# Substitutions in a nanobody against a Weiservirinae minor tail protein

The target, a minor tail protein from Weiservirinae: MPYTKSFRTIIPLEPGADLEVLRWLTRESFDRTAGNLGLTIVEYNEREVPWTDLPPKAAEHLPLRADEYTWHEFTAVGAIDEVAIEWLTAESAWRNAQAGGK

The starting nanobody (VHH): QVQLVESGGGMVQPGGSLRLSCAASGFTVSDDLMHWVRRAPGKGPEWVSTITGGSGDTSYADSVEGRFTISRDNAKNTLYLQMNSLKPEDTALYYCAKEKVKNGEIIYIYWGQGTQVTVSS

Modelled complex:
Amino acid sequence: MPYTKSFRTIIPLEPGADLEVLRWLTRESFDRTAGNLGLTIVEYNEREVPWTDLPPKAAEHLPLRADEYTWHEFTAVGAIDEVAIEWLTAESAWRNAQAGGK
Amino acid sequence: QVQLVESGGGMVQPGGSLRLSCAASGFTVSDDLMHWVRRAPGKGPEWVSTITGGSGDTSYADSVEGRFTISRDNAKNTLYLQMNSLKPEDTALYYCAKEKVKNGEIIYIYWGQGTQVTVSS
Repeated sequence: MPYTKSFRTIIPLEPGADLEVLRWLTRESFDRTAGNLGLTIVEYNEREVPWTDLPPKAAEHLPLRADEYTWHEFTAVGAIDEVAIEWLTAESAWRNAQAGGK
Repeated sequence: QVQLVESGGGMVQPGGSLRLSCAASGFTVSDDLMHWVRRAPGKGPEWVSTITGGSGDTSYADSVEGRFTISRDNAKNTLYLQMNSLKPEDTALYYCAKEKVKNGEIIYIYWGQGTQVTVSS
């Protein structure tokens, strides 16, 4: 088992669909998948990807009118418990220092 | 090509029952994790229930255990949620979702448009 592992997906969001539901479903799946491997998620990231920049595998199955969808790449980093505690502790201390030391 | 279409929502009085359906196409419903998720007005999404691919093991959120039953009909390629003893707190838009994890890291998620359940006096 590596000390850390990355998870990723890229998903279209139909016009008018709820990004918060998509984000929630994705993060729950990352949490579960990492947990099945004995890992804790220590970082989530997301970004919108222009449909013209989609990687080849995602582009193989473009829906009709793909330019009308927004495309969202979600990634996460999972870590074994010892590393996750250190990671989350250090990140909290850093963020408190950035926010003015509270 | 993967599609999930929820139906069976409606208005019901407290204590009533409804059965939601999720018609699946483009994949076999018994091959993947299938979930019911709901979102109440003004709240974030909430997991309701899961059925595993293959074995069909089920699990439920504490708030619905004993009242809701997830099931599937492989011949009709359809997922169900039987909801009994409904409470006003169960009012929400209900989504079914499919999840497949490949190689322990690549995650495929598909979900439907949702079906509205309203429980009110």

The site on the target includes a strand from K5 to L13, a helical face from E20 to L37, and a patch around K57. Residues are numbered sequentially along each chain, without an antibody numbering scheme. All structures and binding changes here are computed, not measured.

Each candidate is made from the template, the best design so far, and compared with it.

## L33E, E99T, V101Y and I109M

Q: The starting nanobody has no reliable placement on the target. If I introduce L33E in CDR1 with E99T, V101Y and I109M in CDR3, does predicted binding go down?

A: Yes, it drops. This candidate cannot be placed reliably either, so contacts offer no explanation.

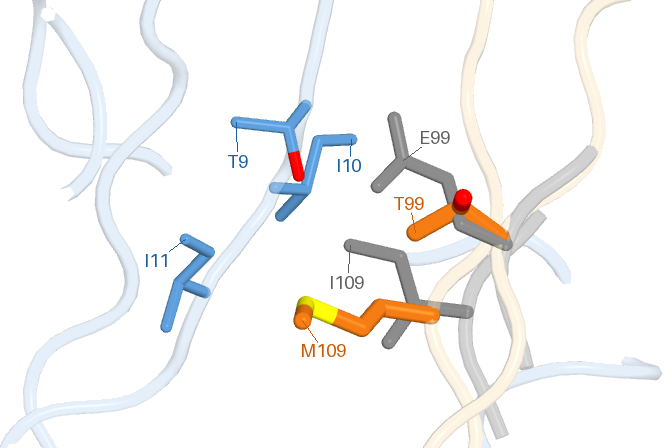
I109M and E99T near target T9, I10 and I11, with the old binder laid onto the new pose (old side chains gray, new ones orange, target residues blue). These views use one predicted model apiece and draw its polar contacts as dashes; the text follows the consensus of the predictions, so the two can differ.

## E105S

Q: CDR3's E105 has no dependable contacts. Is E105S predicted to be affinity-enhancing, affinity-reducing or affinity-neutral?

A: Affinity-enhancing, and it becomes the template. S105 rests against target F7 and makes a backbone-to-backbone hydrogen bond with target R8. A small side chain probably helps CDR3 line up along the target strand.

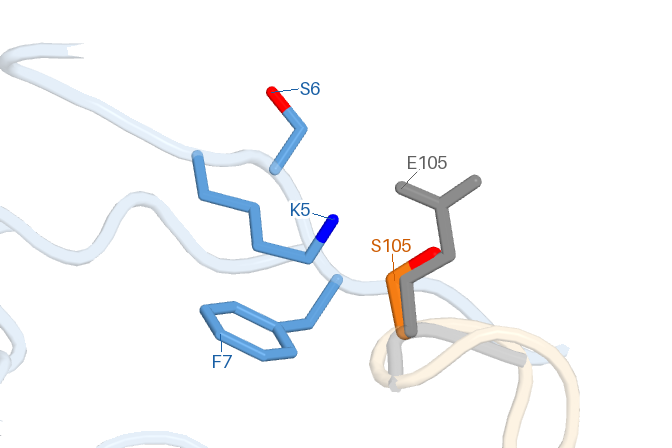
E105S beside target K5, S6 and F7.

## T28N and S105E

Q: CDR1's T28 has no steady contact, while S105 meets target F7 and R8. True or false: T28N with S105E would boost predicted affinity.

A: False; it goes down. The placement becomes uncertain again, plausibly because glutamate is back, though T28N may contribute.

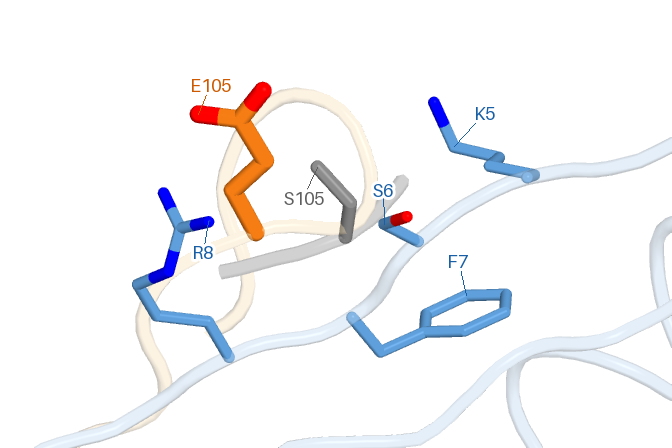
S105E beside target K5 through R8.

## D32Y, G54E, S105E and I106W

Q: D32 in CDR1 and G54 in CDR2 lack steady contacts, S105 meets target F7 and R8, and CDR3's I106 grazes target R8. Is combining D32Y, G54E, S105E and I106W bad news for binding?

A: Yes, predicted binding suffers badly. No clear pose emerges, and the blame cannot be divided among the substitutions.

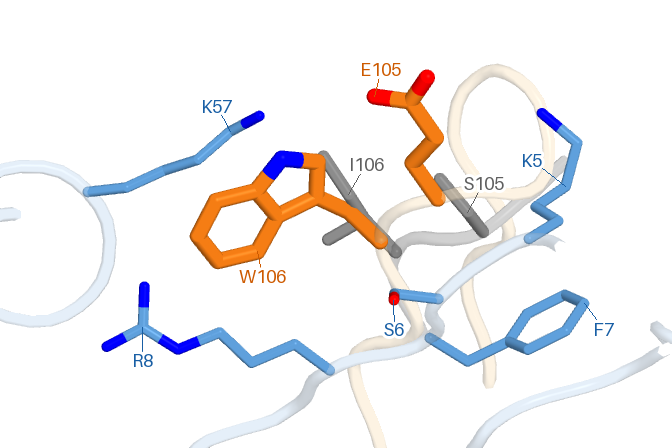
S105E and I106W near target F7, R8 and K57.

## E99R and S105A

Q: CDR3's E99 hydrogen-bonds to target S29 and forms a salt bridge with target R32, while S105 lies along the strand. Is E99R with S105A likely to strengthen binding?

A: No, it is predicted to weaken it greatly, leaving no reliable pose. Arginine would plausibly repel target R32, but the effect of S105A cannot be separated out.

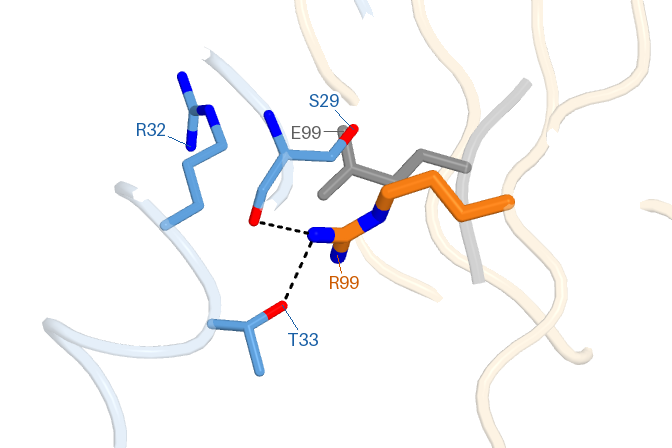
E99R near target S29, R32 and T33.

## I107Q

Q: CDR3's I107 hydrogen-bonds through its backbone to target R8 and T9 and nestles against target S29 and F30. If I introduce I107Q, does predicted binding go down?

A: Yes, it drops sharply, and the pose becomes uncertain. A polar amide probably suits the space beside target F30 poorly.

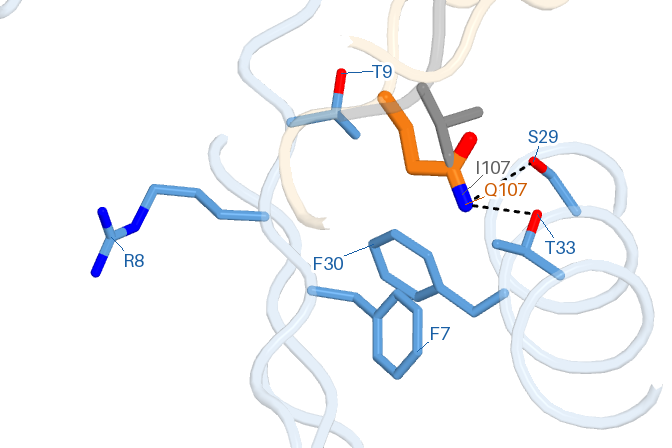
I107Q among target R8, T9, S29 and F30.

## S105W

Q: S105 touches target F7 and bonds to the backbone of target R8. Does S105W count as enhancing, reducing or neutral for predicted affinity?

A: Strongly reducing. The candidate has no settled placement, perhaps because the bulky indole keeps the backbones apart.

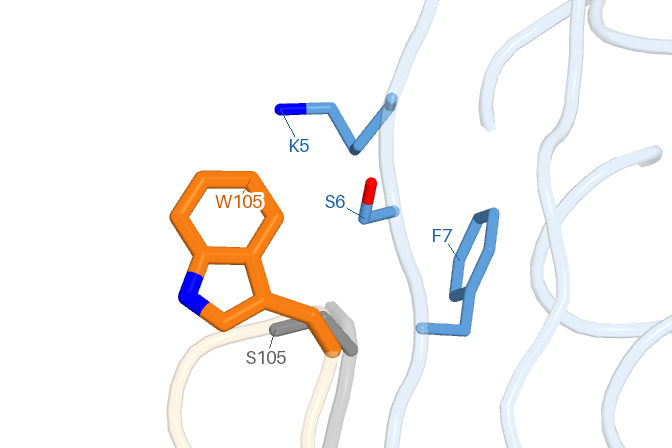
S105W beside target K5, S6 and F7.

## D32Y, T58I, K102V and S105E

Q: Binder D32, T58 (CDR2) and K102 (CDR3) lack steady contacts, whereas S105 meets target F7 and R8. True or false: D32Y, T58I, K102V and S105E together would boost affinity.

A: False; predicted affinity falls steeply, with no trustworthy pose. Losing the serine may explain part of this.

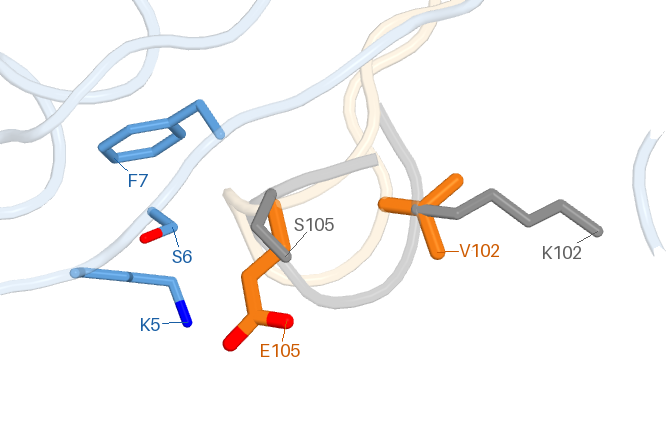
S105E and K102V near target K5, S6 and F7, with the candidate laid onto the template's pose.

## A97Y and I109Q

Q: In CDR3, A97 touches target L25, and I109 lies against target I11, L25 and T26. Frankly, is A97Y with I109Q bad news?

A: Yes, modelled binding suffers greatly and the placement becomes unreliable. Tyrosine may crowd the helix, glutamine may mismatch a greasy patch, or both.

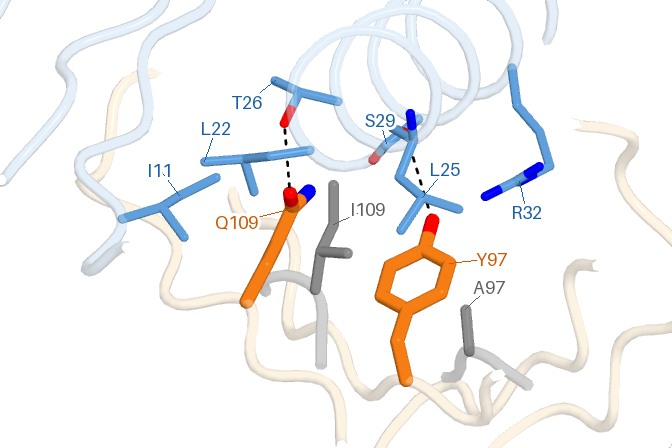
I109Q and A97Y near target I11, L25 and T26.

## I107S

Q: I107 links the target strand at R8 and T9 with the target helix at S29 and F30. Is I107S likely to strengthen binding?

A: No, predicted binding is much weaker, without a clear pose. As with glutamine, this suggests that the position needs hydrocarbon bulk as well as backbone bonds.

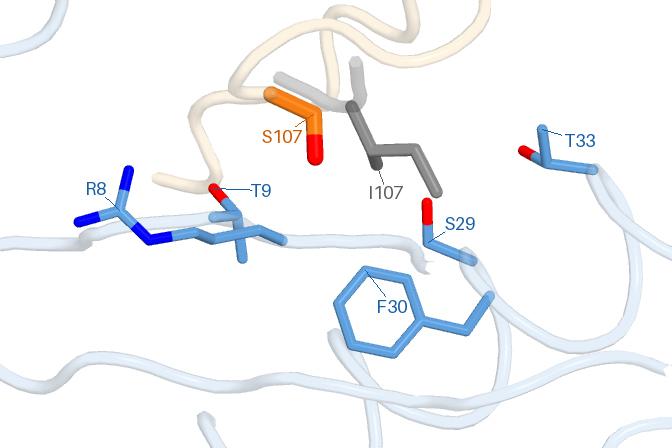
I107S among target R8, T9, S29 and F30.

## I106W

Q: I106 only brushes target R8. If I introduce I106W alone, does predicted binding go down?

A: No, it goes up, and this becomes the template. W106 lies against target R8, I10 and K57. Its broad ring likely suits both the isoleucine and the long cationic side chains. The earlier combination containing I106W hides this benefit.

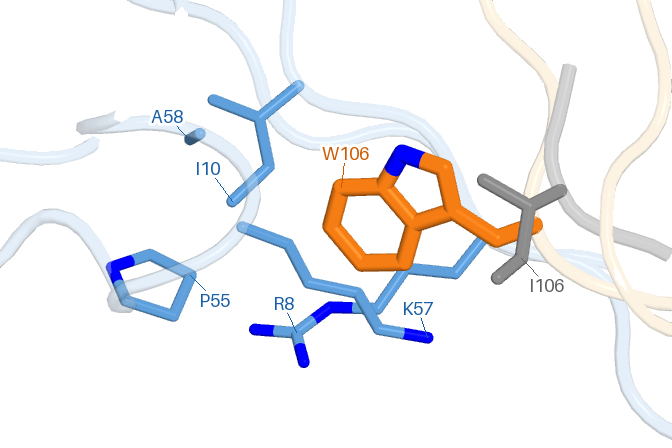
I106W near target R8, I10 and K57.

## S105E alongside W106

Q: In this template, S105 makes only its backbone bond with target R8. Categorise S105E for predicted affinity: enhancing, reducing or neutral.

A: Reducing. E105 keeps the same bond, so contacts do not explain the loss, although it fits a preference for a small side chain.

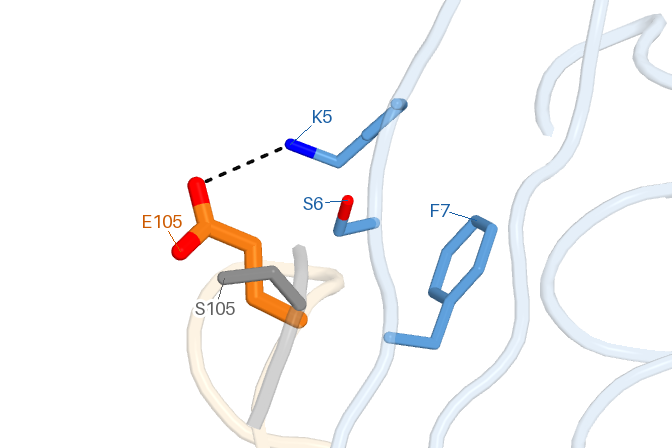
S105E beside target K5, S6 and F7.

## H35W and I107L

Q: CDR1's H35 grazes target R32. I107 touches target F7, S29, F30 and T33 and bonds to target R8 and T9. True or false: H35W with I107L would boost affinity.

A: True, predicted affinity goes up, and both enter the template. W35 presses against target L25 and R32, while L107 keeps isoleucine's contacts. Binder E99 gains packing against target R32, though binder R39 loses its salt bridge with target E20 and I109 leaves target L25. The larger ring may cover the helix better.

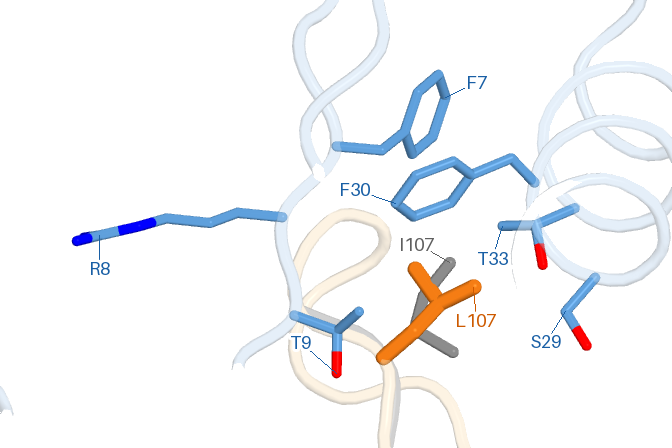
I107L among target F7, S29, F30 and T33.

## W35H

Q: W35 rests on target L25 and R32. Is W35H bad news for binding?

A: Yes, predicted binding suffers heavily. H35 scarcely reaches target R32, E99 loses its packing there, and L107 leaves target F7 and T33. Gains elsewhere, including binder R39's restored salt bridge, do not compensate. This reversal isolates the value of tryptophan, which probably helps seat CDR3 too.

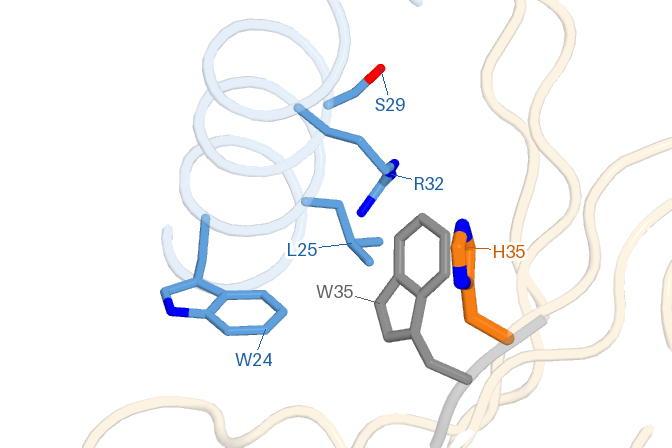
W35H near target W24, L25 and R32.

## V29F, G54E, K102E and I109L

Q: Binder V29 (CDR1), G54 and K102 have no steady contacts, and I109 now touches only target I11. Are V29F, G54E, K102E and I109L together likely to strengthen binding?

A: Yes, predicted binding improves, and all four join the template. E102 forms a salt bridge with target K57, and L109 reaches target I11, L25 and T26, while F29 and E54 find no steady partner. Nearby packing shifts toward target T9, L25 and T26 and away from F7 and R32. Charge pairing and leucine's fit are plausible causes, but neither is isolated.

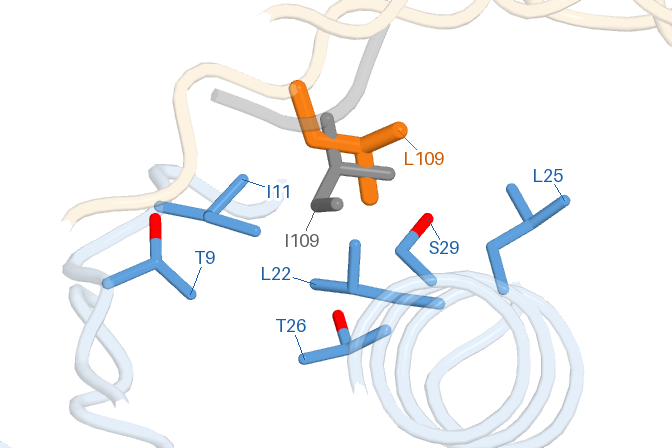
I109L near target I11, L25 and T26.

## L109R

Q: L109 sits against target I11, L25 and T26. If I introduce L109R, does predicted binding go down?

A: Yes, it plunges, and no dependable pose remains. Burying a charge in this largely nonpolar patch is probably costly.

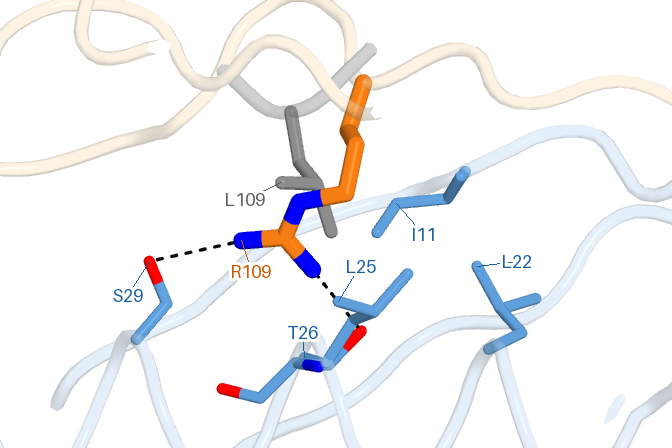
L109R near target I11, L22, L25 and T26.

## Y108D

Q: CDR3's Y108 makes only glancing contact with target K57 and E60. Is Y108D predicted to enhance affinity, reduce it or leave it level?

A: It greatly reduces predicted affinity, and the placement becomes uncertain. Such light contacts do not explain the loss. The ring may support the loop's shape, or aspartate may repel target E60.

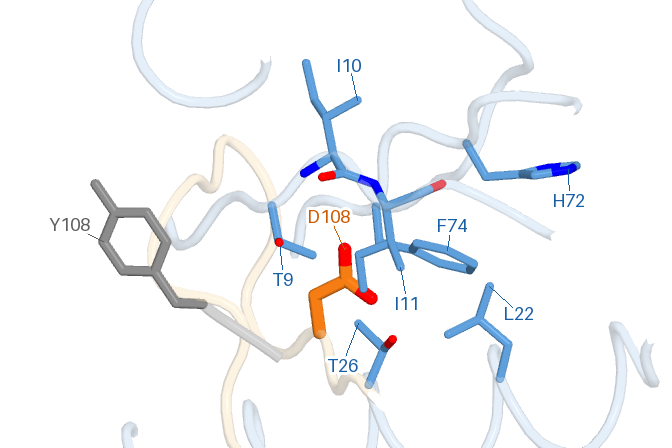
Y108D near target T9, I10 and I11, with the candidate laid onto the template's pose.

## W106I

Q: W106 covers target R8, T9, I10 and K57. True or false: W106I would boost affinity.

A: False; predicted affinity falls sharply. I106 merely skims target R8. Although S105 regains target F7, E99 loses packing against target S29 and L107 against target T26. Isoleucine seems too small to replace the ring.

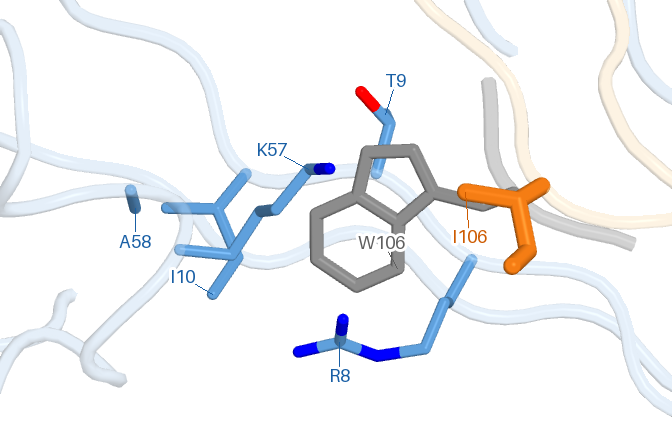
W106I near target R8, T9, I10 and K57.

## The resulting design and what the target wants

The best design carries V29F, H35W, G54E, K102E, E105S, I106W, I107L and I109L: QVQLVESGGGMVQPGGSLRLSCAASGFTFSDDLMWWVRRAPGKGPEWVSTITGESGDTSYADSVEGRFTISRDNAKNTLYLQMNSLKPEDTALYYCAKEKVENGSWLYLYWGQGTQVTVSS

It is predicted to bind far better than the starting nanobody, with moderate confidence in the modelled interface.

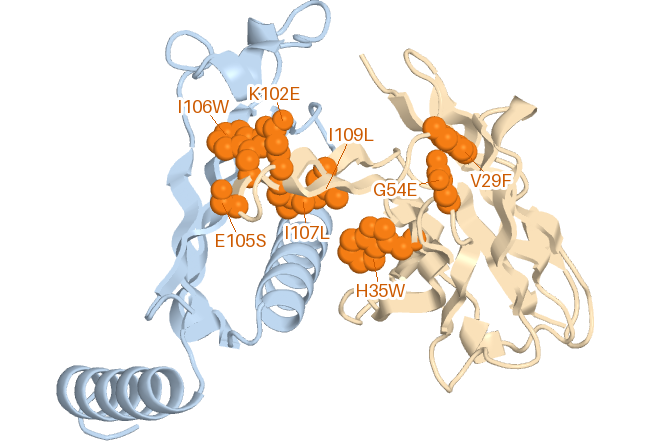
The whole final complex, with the target pale blue, the binder pale orange and side chains that differ from the start as orange spheres.

The predictions favor a CDR3 whose backbone pairs with the target strand at R8 and T9. They prefer a small serine at binder position 105, tryptophan at 106, tyrosine retained at 108, and aliphatic side chains at 107 and 109 between strand and helix. Acidic E99 and E102 complement target R32 and K57, though neither is tested alone.

Against the target helix, the predictions favor tryptophan at binder position 35. Unchanged framework residues V37, P45, W47, Y95 and W111 cover the hydrophobic surface around target V21, W24 and L25.

They disfavor glutamate or tryptophan at 105, polar side chains at 107, aspartate at 108, arginine at 109, and a return to the smaller original residues at 35 and 106.